Side-chain choices for an antibody Fv against a thioredoxin-like protein

The surface this antibody Fv covers is made of two helical stretches and their adjoining loops, on a thioredoxin-like fold domain-containing protein from unclassified Deltaproteobacteria. All structures and binding outcomes here are computational predictions, not measurements, and only experiments could confirm them.

Target sequence: MSIEIIILTAPGCTTCGQAKATVQKVVEQGRQEFPGLSYRTVDVAESPEIGTQYGVLSTPAIIINDTLAFRGVPKEKALIKKLESLCM

Starting heavy and light chains: VH: EVQLVESGGGLVQPGGSLRLSCAASGFTISDYLIHWVRQAPGKGLEWVARIKKGDNLIRYADSVKGRFTISADTSKNTAYLQMNSLRAEDTAVYYCAREIGDDEDNNYAIEYWGQGTLVTVSS VL: DIQMTQSPSSLSASVGDRVTITCRASQDLDLDGRQDLAWYQQKPGKAPKLLIYWGTNLQSGVPSRFSGSGSGTDFTLTISSLQPEDFATYYCQQEYFGRFTFGQGTKVEIK

Folding the sequences together gives this model.
């Protein structure tokens, strides 16, 4: 099963770097447990429709498999638990 | 008072099956992560499986995956370990265990352990 | 590969000695600024007993002579003044994406 994480960012977002770092760490550590786990970053200033599509009012925001999963920087454990629930 | 009581251990031949039970009291089993941990005679601790029934979070050790099934019956407040295709290396005392606290800000440590039930797989 | 490596596998010490047991994880155990590591004590014929959780937090009812330290991949359990009742085997334990892994254990014998 493949799982795609999309990190929504914007110019001037002071915590977006932290959100990227958190997602990157979890993805790198979890590759053996979640084959096909990937992530990418989308700048909402360049693609504003994605923010509207998911009801995102601020960045960072984390989309997992087409669903808004987190607003703000996620806690690492919460992100891991969300990934576990998708691989059932 | 929180208690976990295992039962169902015994002697079984290789290739056989057993079902272990873990009767819980003092808490609602579906609210917590419940583990099975085993210990072969004279050896260290080996994690086997975990479940949180309420969240349907189930994980297995690679050594038992495909042979063992962990489950819970909320109406009986009991967790189970169905063990199929048993092998000599499955011989151990099997502990039922509960993590500290519920889902929020949990660490991943086991606070409560049962007394253990012995499973012996021998010809 | 998920591994927990404990050192030493066994030791002998006298009552009153400071005892140090180390545990190395195959991966960084920091989660949200907390160390996802626990320590257990097991006496012969008994179930394990939790001593330390989150790397450094002492479980209720555990004597203050026990302490946990370390971060990342390297962790230490210290008994500041060994008592006769501390004869036991000690295990570290980590969680990796819903899987628990125990160290192989350290047997502490009193001289």
């Amino acid at each position: 099963m493949s799982i795609e994480i999309i990190i929504l960012t914007a110019p001037g977002c002071t915590t977006c770097g932290q959100a990227k770092a958190t997602v990157q760490k979890v993805v790198e550590q979890g590759r053996q447990e979640f084959p096909g786990l990937s992530y990418r970053t989308v700048d909402v200033a360049e693609s504003p429709e994605i923010g509207t599509q998911y009801g995102v009012l601020s960045t960072p925001a984390i989309i997992i498999n087409d669903t808004l999963a987190f607003r703000g920087v996620p806690k690492e454990k919460a992100l891991i638990k969300k990934l576990e629930s998708l691989c059932m | 008072e929180v208690q976990l009581v295992e039962s169902g251990g015994g002697l079984v031949q290789p290739g056989g099956s057993l079902r272990l039970s873990c009767a819980a009291s003092g808490f609602t089993i579906s609210d917590y992560l419940i583990h099975w941990v085993r210990q072969a005679p004279g050896k260290g601790l080996e994690w086997v499986a975990r479940i949180k029934k309420g969240d349907n979070l189930i994980r297995y050790a690679d050594s038992v995956k495909g042979r063992f099934t962990i489950s819970a019956d909320t109406s009986k407040n009991t967790a189970y370990l169905q063990m199929n295709s048993l092998r000599a290396e499955d011989t151990a005392v099997y502990y039922c265990a509960r993590e500290i606290g519920d889902d929020e800000d949990n660490n991943y440590a086991i606070e409560y352990w049962g007394q253990g039930t012995l499973v012996t797989v021998s010809s | 590969d998920i591994q927990m490596t404990q050192s030493p596998s066994s030791l002998s010490a006298s009552v009153g000695d400071r005892v140090t047991i180390t545990c190395r994880a195959s991966q960084d155990l920091d989660l949200d600024g907390r160390q996802d590591l626990a320590w257990y004590q097991q006496k012969p014929g008994k179930a394990p007993k939790l001593l330390i959780y989150w790397g450094t937090n002492l479980q209720s009812g555990v004597p203050s002579r026990f302490s946990g330290s370390g971060s990342g991949t390297d962790f230490t359990l210290t008994i500041s003044s060994l008592q006769p009742e501390d004869f036991a085997t000690y295990y570290c334990q980590q969680e990796y994406f819903g899987r628990f892994t125990f160290g192989q254990g350290t047997k502490v014998e009193i001289k």

Numbering runs sequentially along each chain, and antibody residues are marked heavy or light. The covered target residues lie within Lys25 to Phe34 and Lys75 to Met88. Each candidate is compared with the baseline, the best design so far.

The first candidate is heavy Leu57→Trp, in CDR-H2, where the leucine rests against target Glu84 and Ser85. It is expected to be a weaker binder and is dropped. The tryptophan lies on target Lys81 and Met88 instead, and light Asp32 loses a backbone hydrogen bond to target Glu76. The ring may be too bulky for the leucine's place.

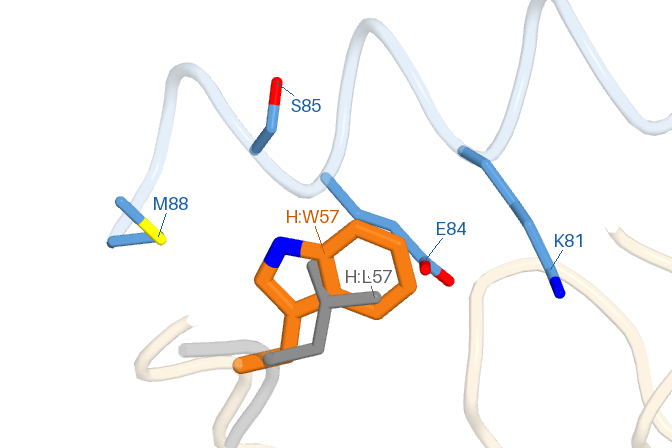
Heavy Leu57→Trp near target Lys81, Glu84, Ser85 and Met88, with the old side chain gray, the new one orange and the target blue. In every panel, a dashed line is a polar contact in that particular model; the text goes by what most predictions agree on, which may be fewer bonds.

Light Asp32→Tyr changes a CDR-L1 residue that sits against target Lys75 and Glu76 and hydrogen bonds to the backbone of Glu76 and Lys77, despite sharing Glu76's charge. The predicted effect is negative. The variant has no reliable modelled position on the target, so any explanation is tentative, but tyrosine probably cannot reproduce those close backbone bonds.

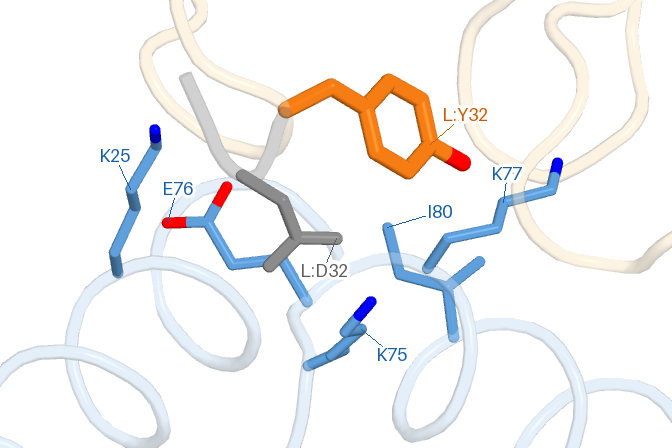
Light Asp32→Tyr, overlaid on the earlier design's pose, with target Lys25, Lys75, Glu76, Lys77 and Ile80.

In CDR-H3, heavy Asp105→Pro replaces a residue that only grazes target Lys75. A weaker binder is expected, so the aspartate stays. Proline just brushes target Lys81, while light Asp32 loses a backbone bond to target Glu76 and light Phe97 slips off target Gln29. Its rigid backbone may unsettle the neighbouring loops.

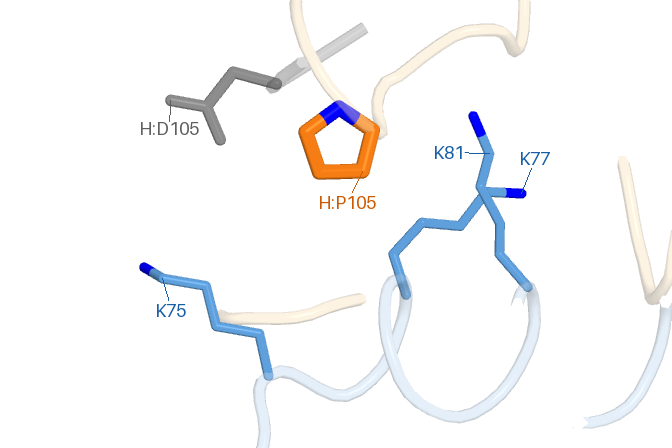
Heavy Asp105→Pro with target Lys75, Lys77 and Lys81.

Heavy Tyr108→Trp enlarges a CDR-H3 ring that leans on target Lys77. The predicted effect is positive, and this becomes the baseline. The tryptophan meets target Lys81, and heavy Arg59 gains a salt bridge to target Glu84. A broad ring plausibly suits the hydrocarbon stems of these lysines, though the benefit could be indirect.

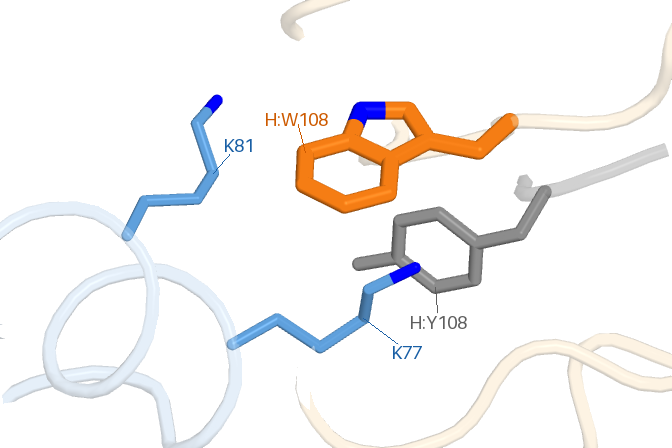
Heavy Tyr108→Trp beside target Lys77 and Lys81.

Light Leu31→Trp is in CDR-L1, where the leucine touches target Glu76 and Ile80. This candidate is expected to be a stronger binder and is carried forward. Tryptophan keeps those contacts and adds target Lys25, Gln29 and Lys77, so the likely gain is a large flat side chain spanning both helices. Light Asp30 also no longer sits close to the like charge of target Glu76.

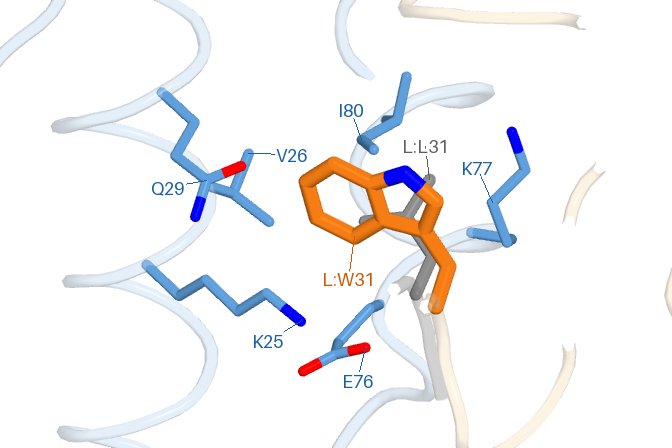
Light Leu31→Trp among target Lys25, Val26, Gln29, Glu76, Lys77 and Ile80.

Next door, light Asp30→Leu alters a residue whose contact is a backbone hydrogen bond to target Lys25. The predicted effect is positive, and the leucine joins the baseline. That bond persists, heavy Ile58 gains a backbone bond to target Glu84, and light Phe97 settles against target Val26. The new side chain makes no contact itself, so shedding a negative charge from this acidic loop may be what helps.

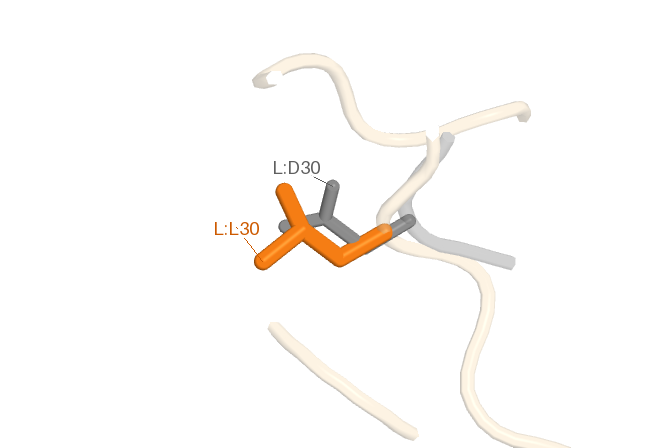
Light Asp30→Leu, with no target residue near enough to be drawn.

Light Phe97→Leu shrinks a CDR-L3 residue nestled among target Val26, Gln29, Gly30, Glu33, Phe34 and Ile80. Predicted binding is essentially unchanged, and the baseline keeps phenylalanine. Leucine reaches only Glu33 and Ile80, while heavy Arg59 picks up a salt bridge to target Glu84 and contact with Met88. Those gains may offset the lost packing.

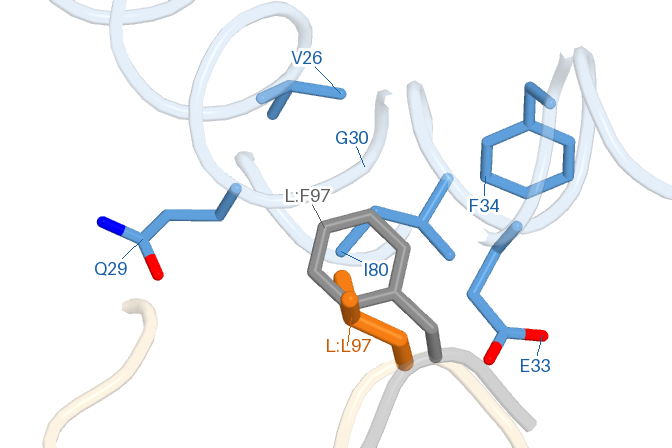
Light Phe97→Leu with target Val26, Gln29, Gly30, Glu33, Phe34 and Ile80.

Light Leu30→Arg puts a positive charge on the residue bonded through its backbone to target Lys25. The predicted effect is neutral, so leucine remains. The bond survives, and heavy Asn56 adds one to the backbone of target Ser85. That such different side chains do equally well suggests the earlier gain comes from removing aspartate.

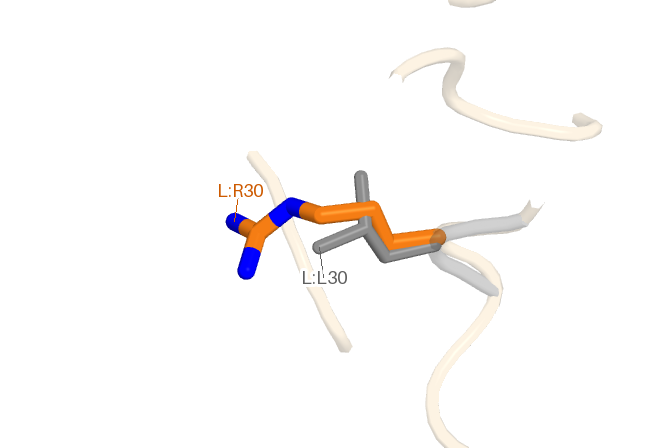
Light Leu30→Arg, with no target residue within drawing range.

Heavy Glu104→Phe changes a CDR-H3 residue with no lasting target contact. This candidate is expected to bind about as well as the baseline and is not kept. The ring only skims target Lys81, probably burying too little to matter, and added packing by heavy Arg59, Asp105 and Trp108 brings no evident benefit.

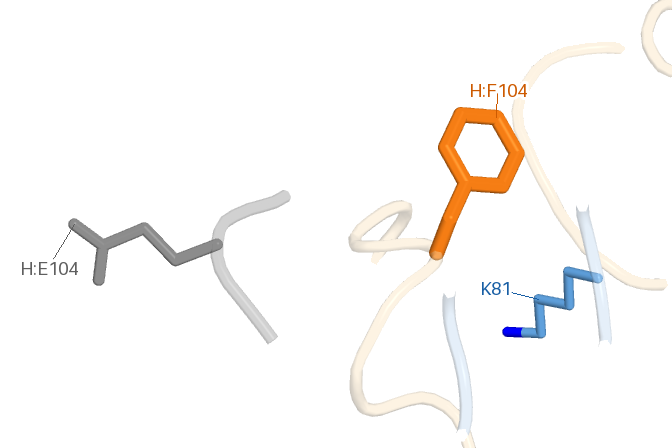
Heavy Glu104→Phe near target Lys81, with the old binder overlaid on the new pose.

Light Asp32→Glu lengthens the side chain that lies against target Lys75 and Glu76 and bonds to the backbone of Glu76 and Lys77. The predicted effect is negative. Glutamate keeps the hydrogen bonds, adds packing on Lys77 and avoids the close like-charge pairing, so the contacts do not explain the loss. Taken with the tyrosine result, it suggests that aspartate's short reach fits best.

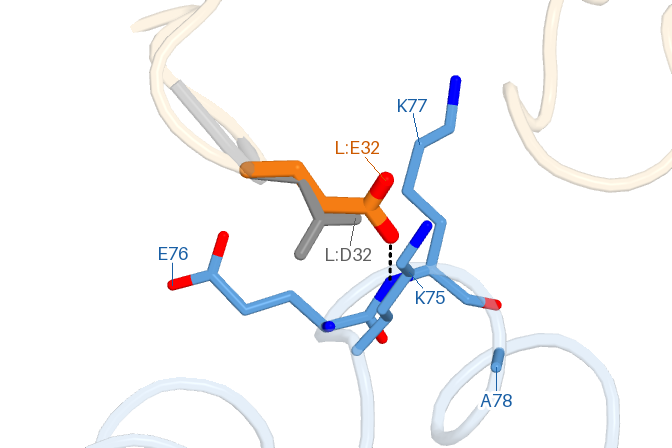
Light Asp32→Glu with target Lys75, Glu76, Lys77 and Ala78.

Light Trp31→Leu restores the original residue where tryptophan covers target Lys25, Gln29, Glu76, Lys77 and Ile80. The result is expected to be a weaker binder, and tryptophan stays. Leucine again touches only Glu76 and Ile80, supporting the idea that spanning the helices matters even with light Asp30 gone.

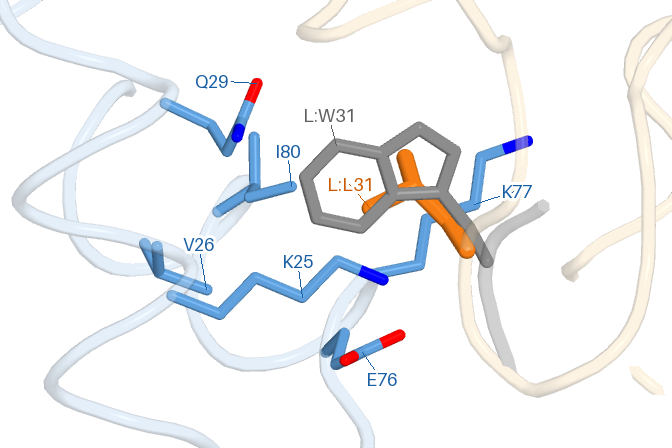
Light Trp31→Leu with target Lys25, Val26, Gln29, Glu76, Lys77 and Ile80.

Heavy Arg50→Asn replaces a CDR-H2 arginine that forms a salt bridge with target Glu84. Here the predicted effect is negative. Asparagine makes no stable contact, presumably being too short and lacking the charge, and heavy Ile58 loses its bond to Glu84. Heavy Arg59 forms its own bridge to that glutamate, but apparently cannot compensate.

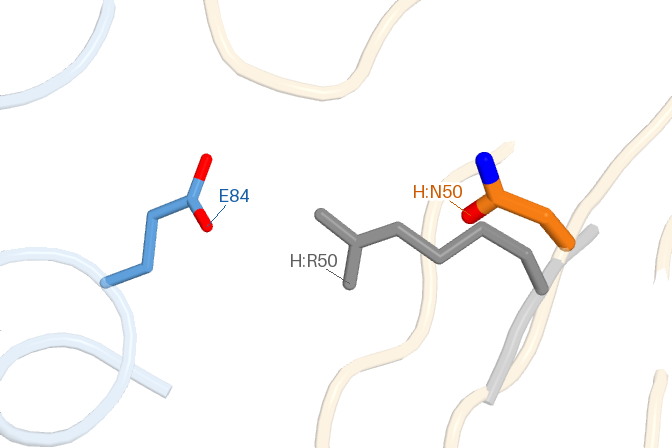
Heavy Arg50→Asn with target Glu84.

In CDR-L3, light Glu95→Tyr swaps out a salt-bridge partner of target Lys77. This candidate is expected to be a much weaker binder. Tyrosine finds no consistent contact, and heavy Ile58 and Arg59 lose their hold on target Glu84. The charge pair probably helps position the whole Fv, though the ring's bulk may also contribute.

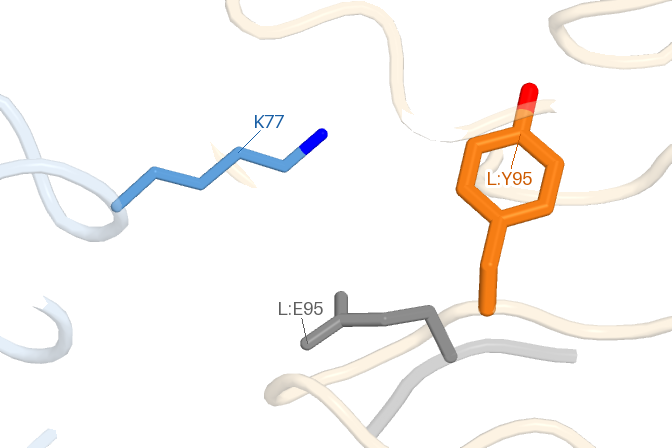
Light Glu95→Tyr with target Lys77.

Heavy Leu57→Gly removes a side chain that, in the current baseline, lies across target Lys81, Glu84 and Ser85. The predicted effect is negative. Glycine has no sustained contact, and neighbouring heavy Ile58 loses its backbone bond to Glu84. Lost packing and a floppier loop are both plausible causes.

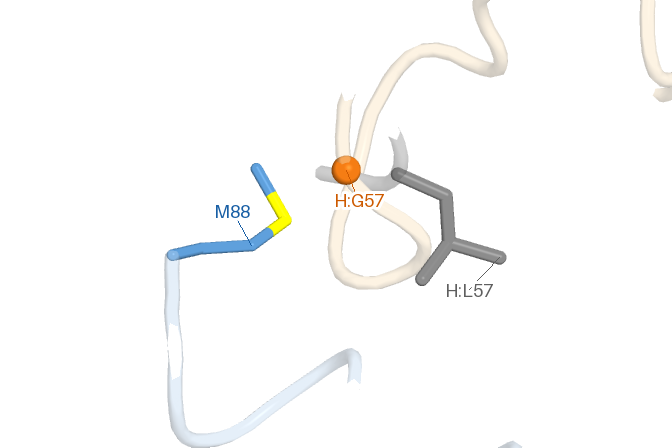
Heavy Leu57→Gly near target Met88, with the old binder overlaid on the new pose.

Heavy Leu57→Asp puts an acid in place of the same leucine over target Lys81, Glu84 and Ser85. It is expected to be a weaker binder and is set aside. Aspartate does not stay on the target, perhaps repelled by Glu84, and the heavy Ile58 bond is lost again, although heavy Asp55 gains a salt bridge to target Lys81. Alongside tryptophan and glycine, this points to a preference for a medium-sized nonpolar side chain.

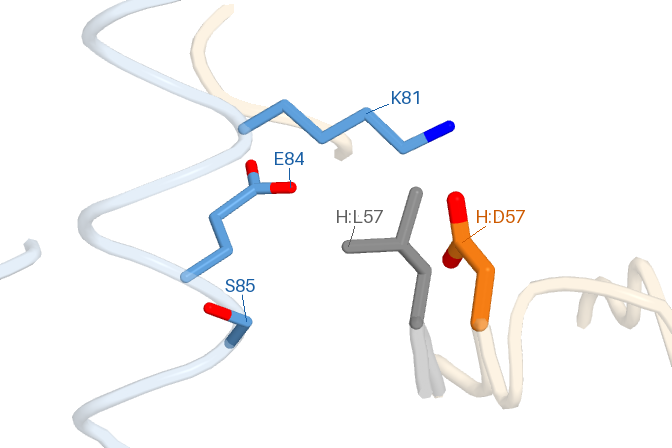
Heavy Leu57→Asp with target Lys81, Glu84 and Ser85.

The best design overall carries heavy Tyr108→Trp + light Leu31→Trp + light Asp30→Leu. It is expected to be a much stronger binder than the starting Fv, and its interface is modelled with confidence.

Final heavy and light chains: VH: EVQLVESGGGLVQPGGSLRLSCAASGFTISDYLIHWVRQAPGKGLEWVARIKKGDNLIRYADSVKGRFTISADTSKNTAYLQMNSLRAEDTAVYYCAREIGDDEDNNWAIEYWGQGTLVTVSS VL: DIQMTQSPSSLSASVGDRVTITCRASQDLLWDGRQDLAWYQQKPGKAPKLLIYWGTNLQSGVPSRFSGSGSGTDFTLTISSLQPEDFATYYCQQEYFGRFTFGQGTKVEIK

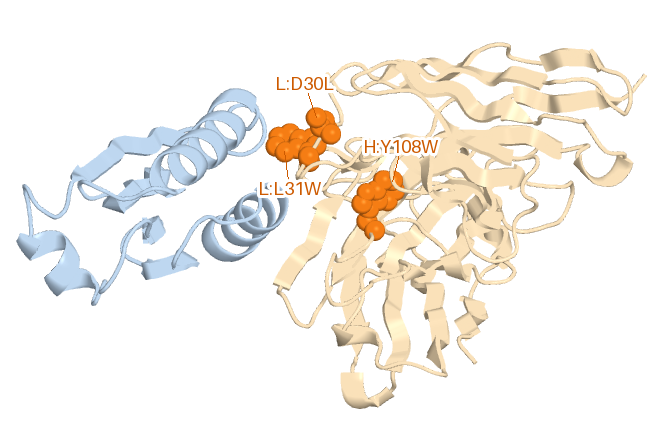
The final complex, with the target pale blue, the binder pale orange and the side chains that differ from the start as orange spheres.

For this target, the predictions favor charged partners around a well-packed core. Target Lys77 pairs with light Glu95 and Asp36, target Glu84 with heavy Arg50, and target Glu33 with heavy Arg59 and light Arg99, though of these only light Glu95 and heavy Arg50 are probed by substitution. Packing is best served by a broad aromatic at light 31, a hydrophobic residue at light 97, where phenylalanine and leucine both work, and leucine at heavy 57. Light 32 favors a short aspartate against the target backbone. Tryptophan is preferred to tyrosine at heavy 108, although it is not a firm contact in the final model.

The predictions argue against aspartate at light 30, proline at heavy 105, longer side chains at light 32, and a bulky, acidic or missing side chain at heavy 57. They also discourage giving up the heavy Arg50 salt bridge and, above all, the one from light Glu95.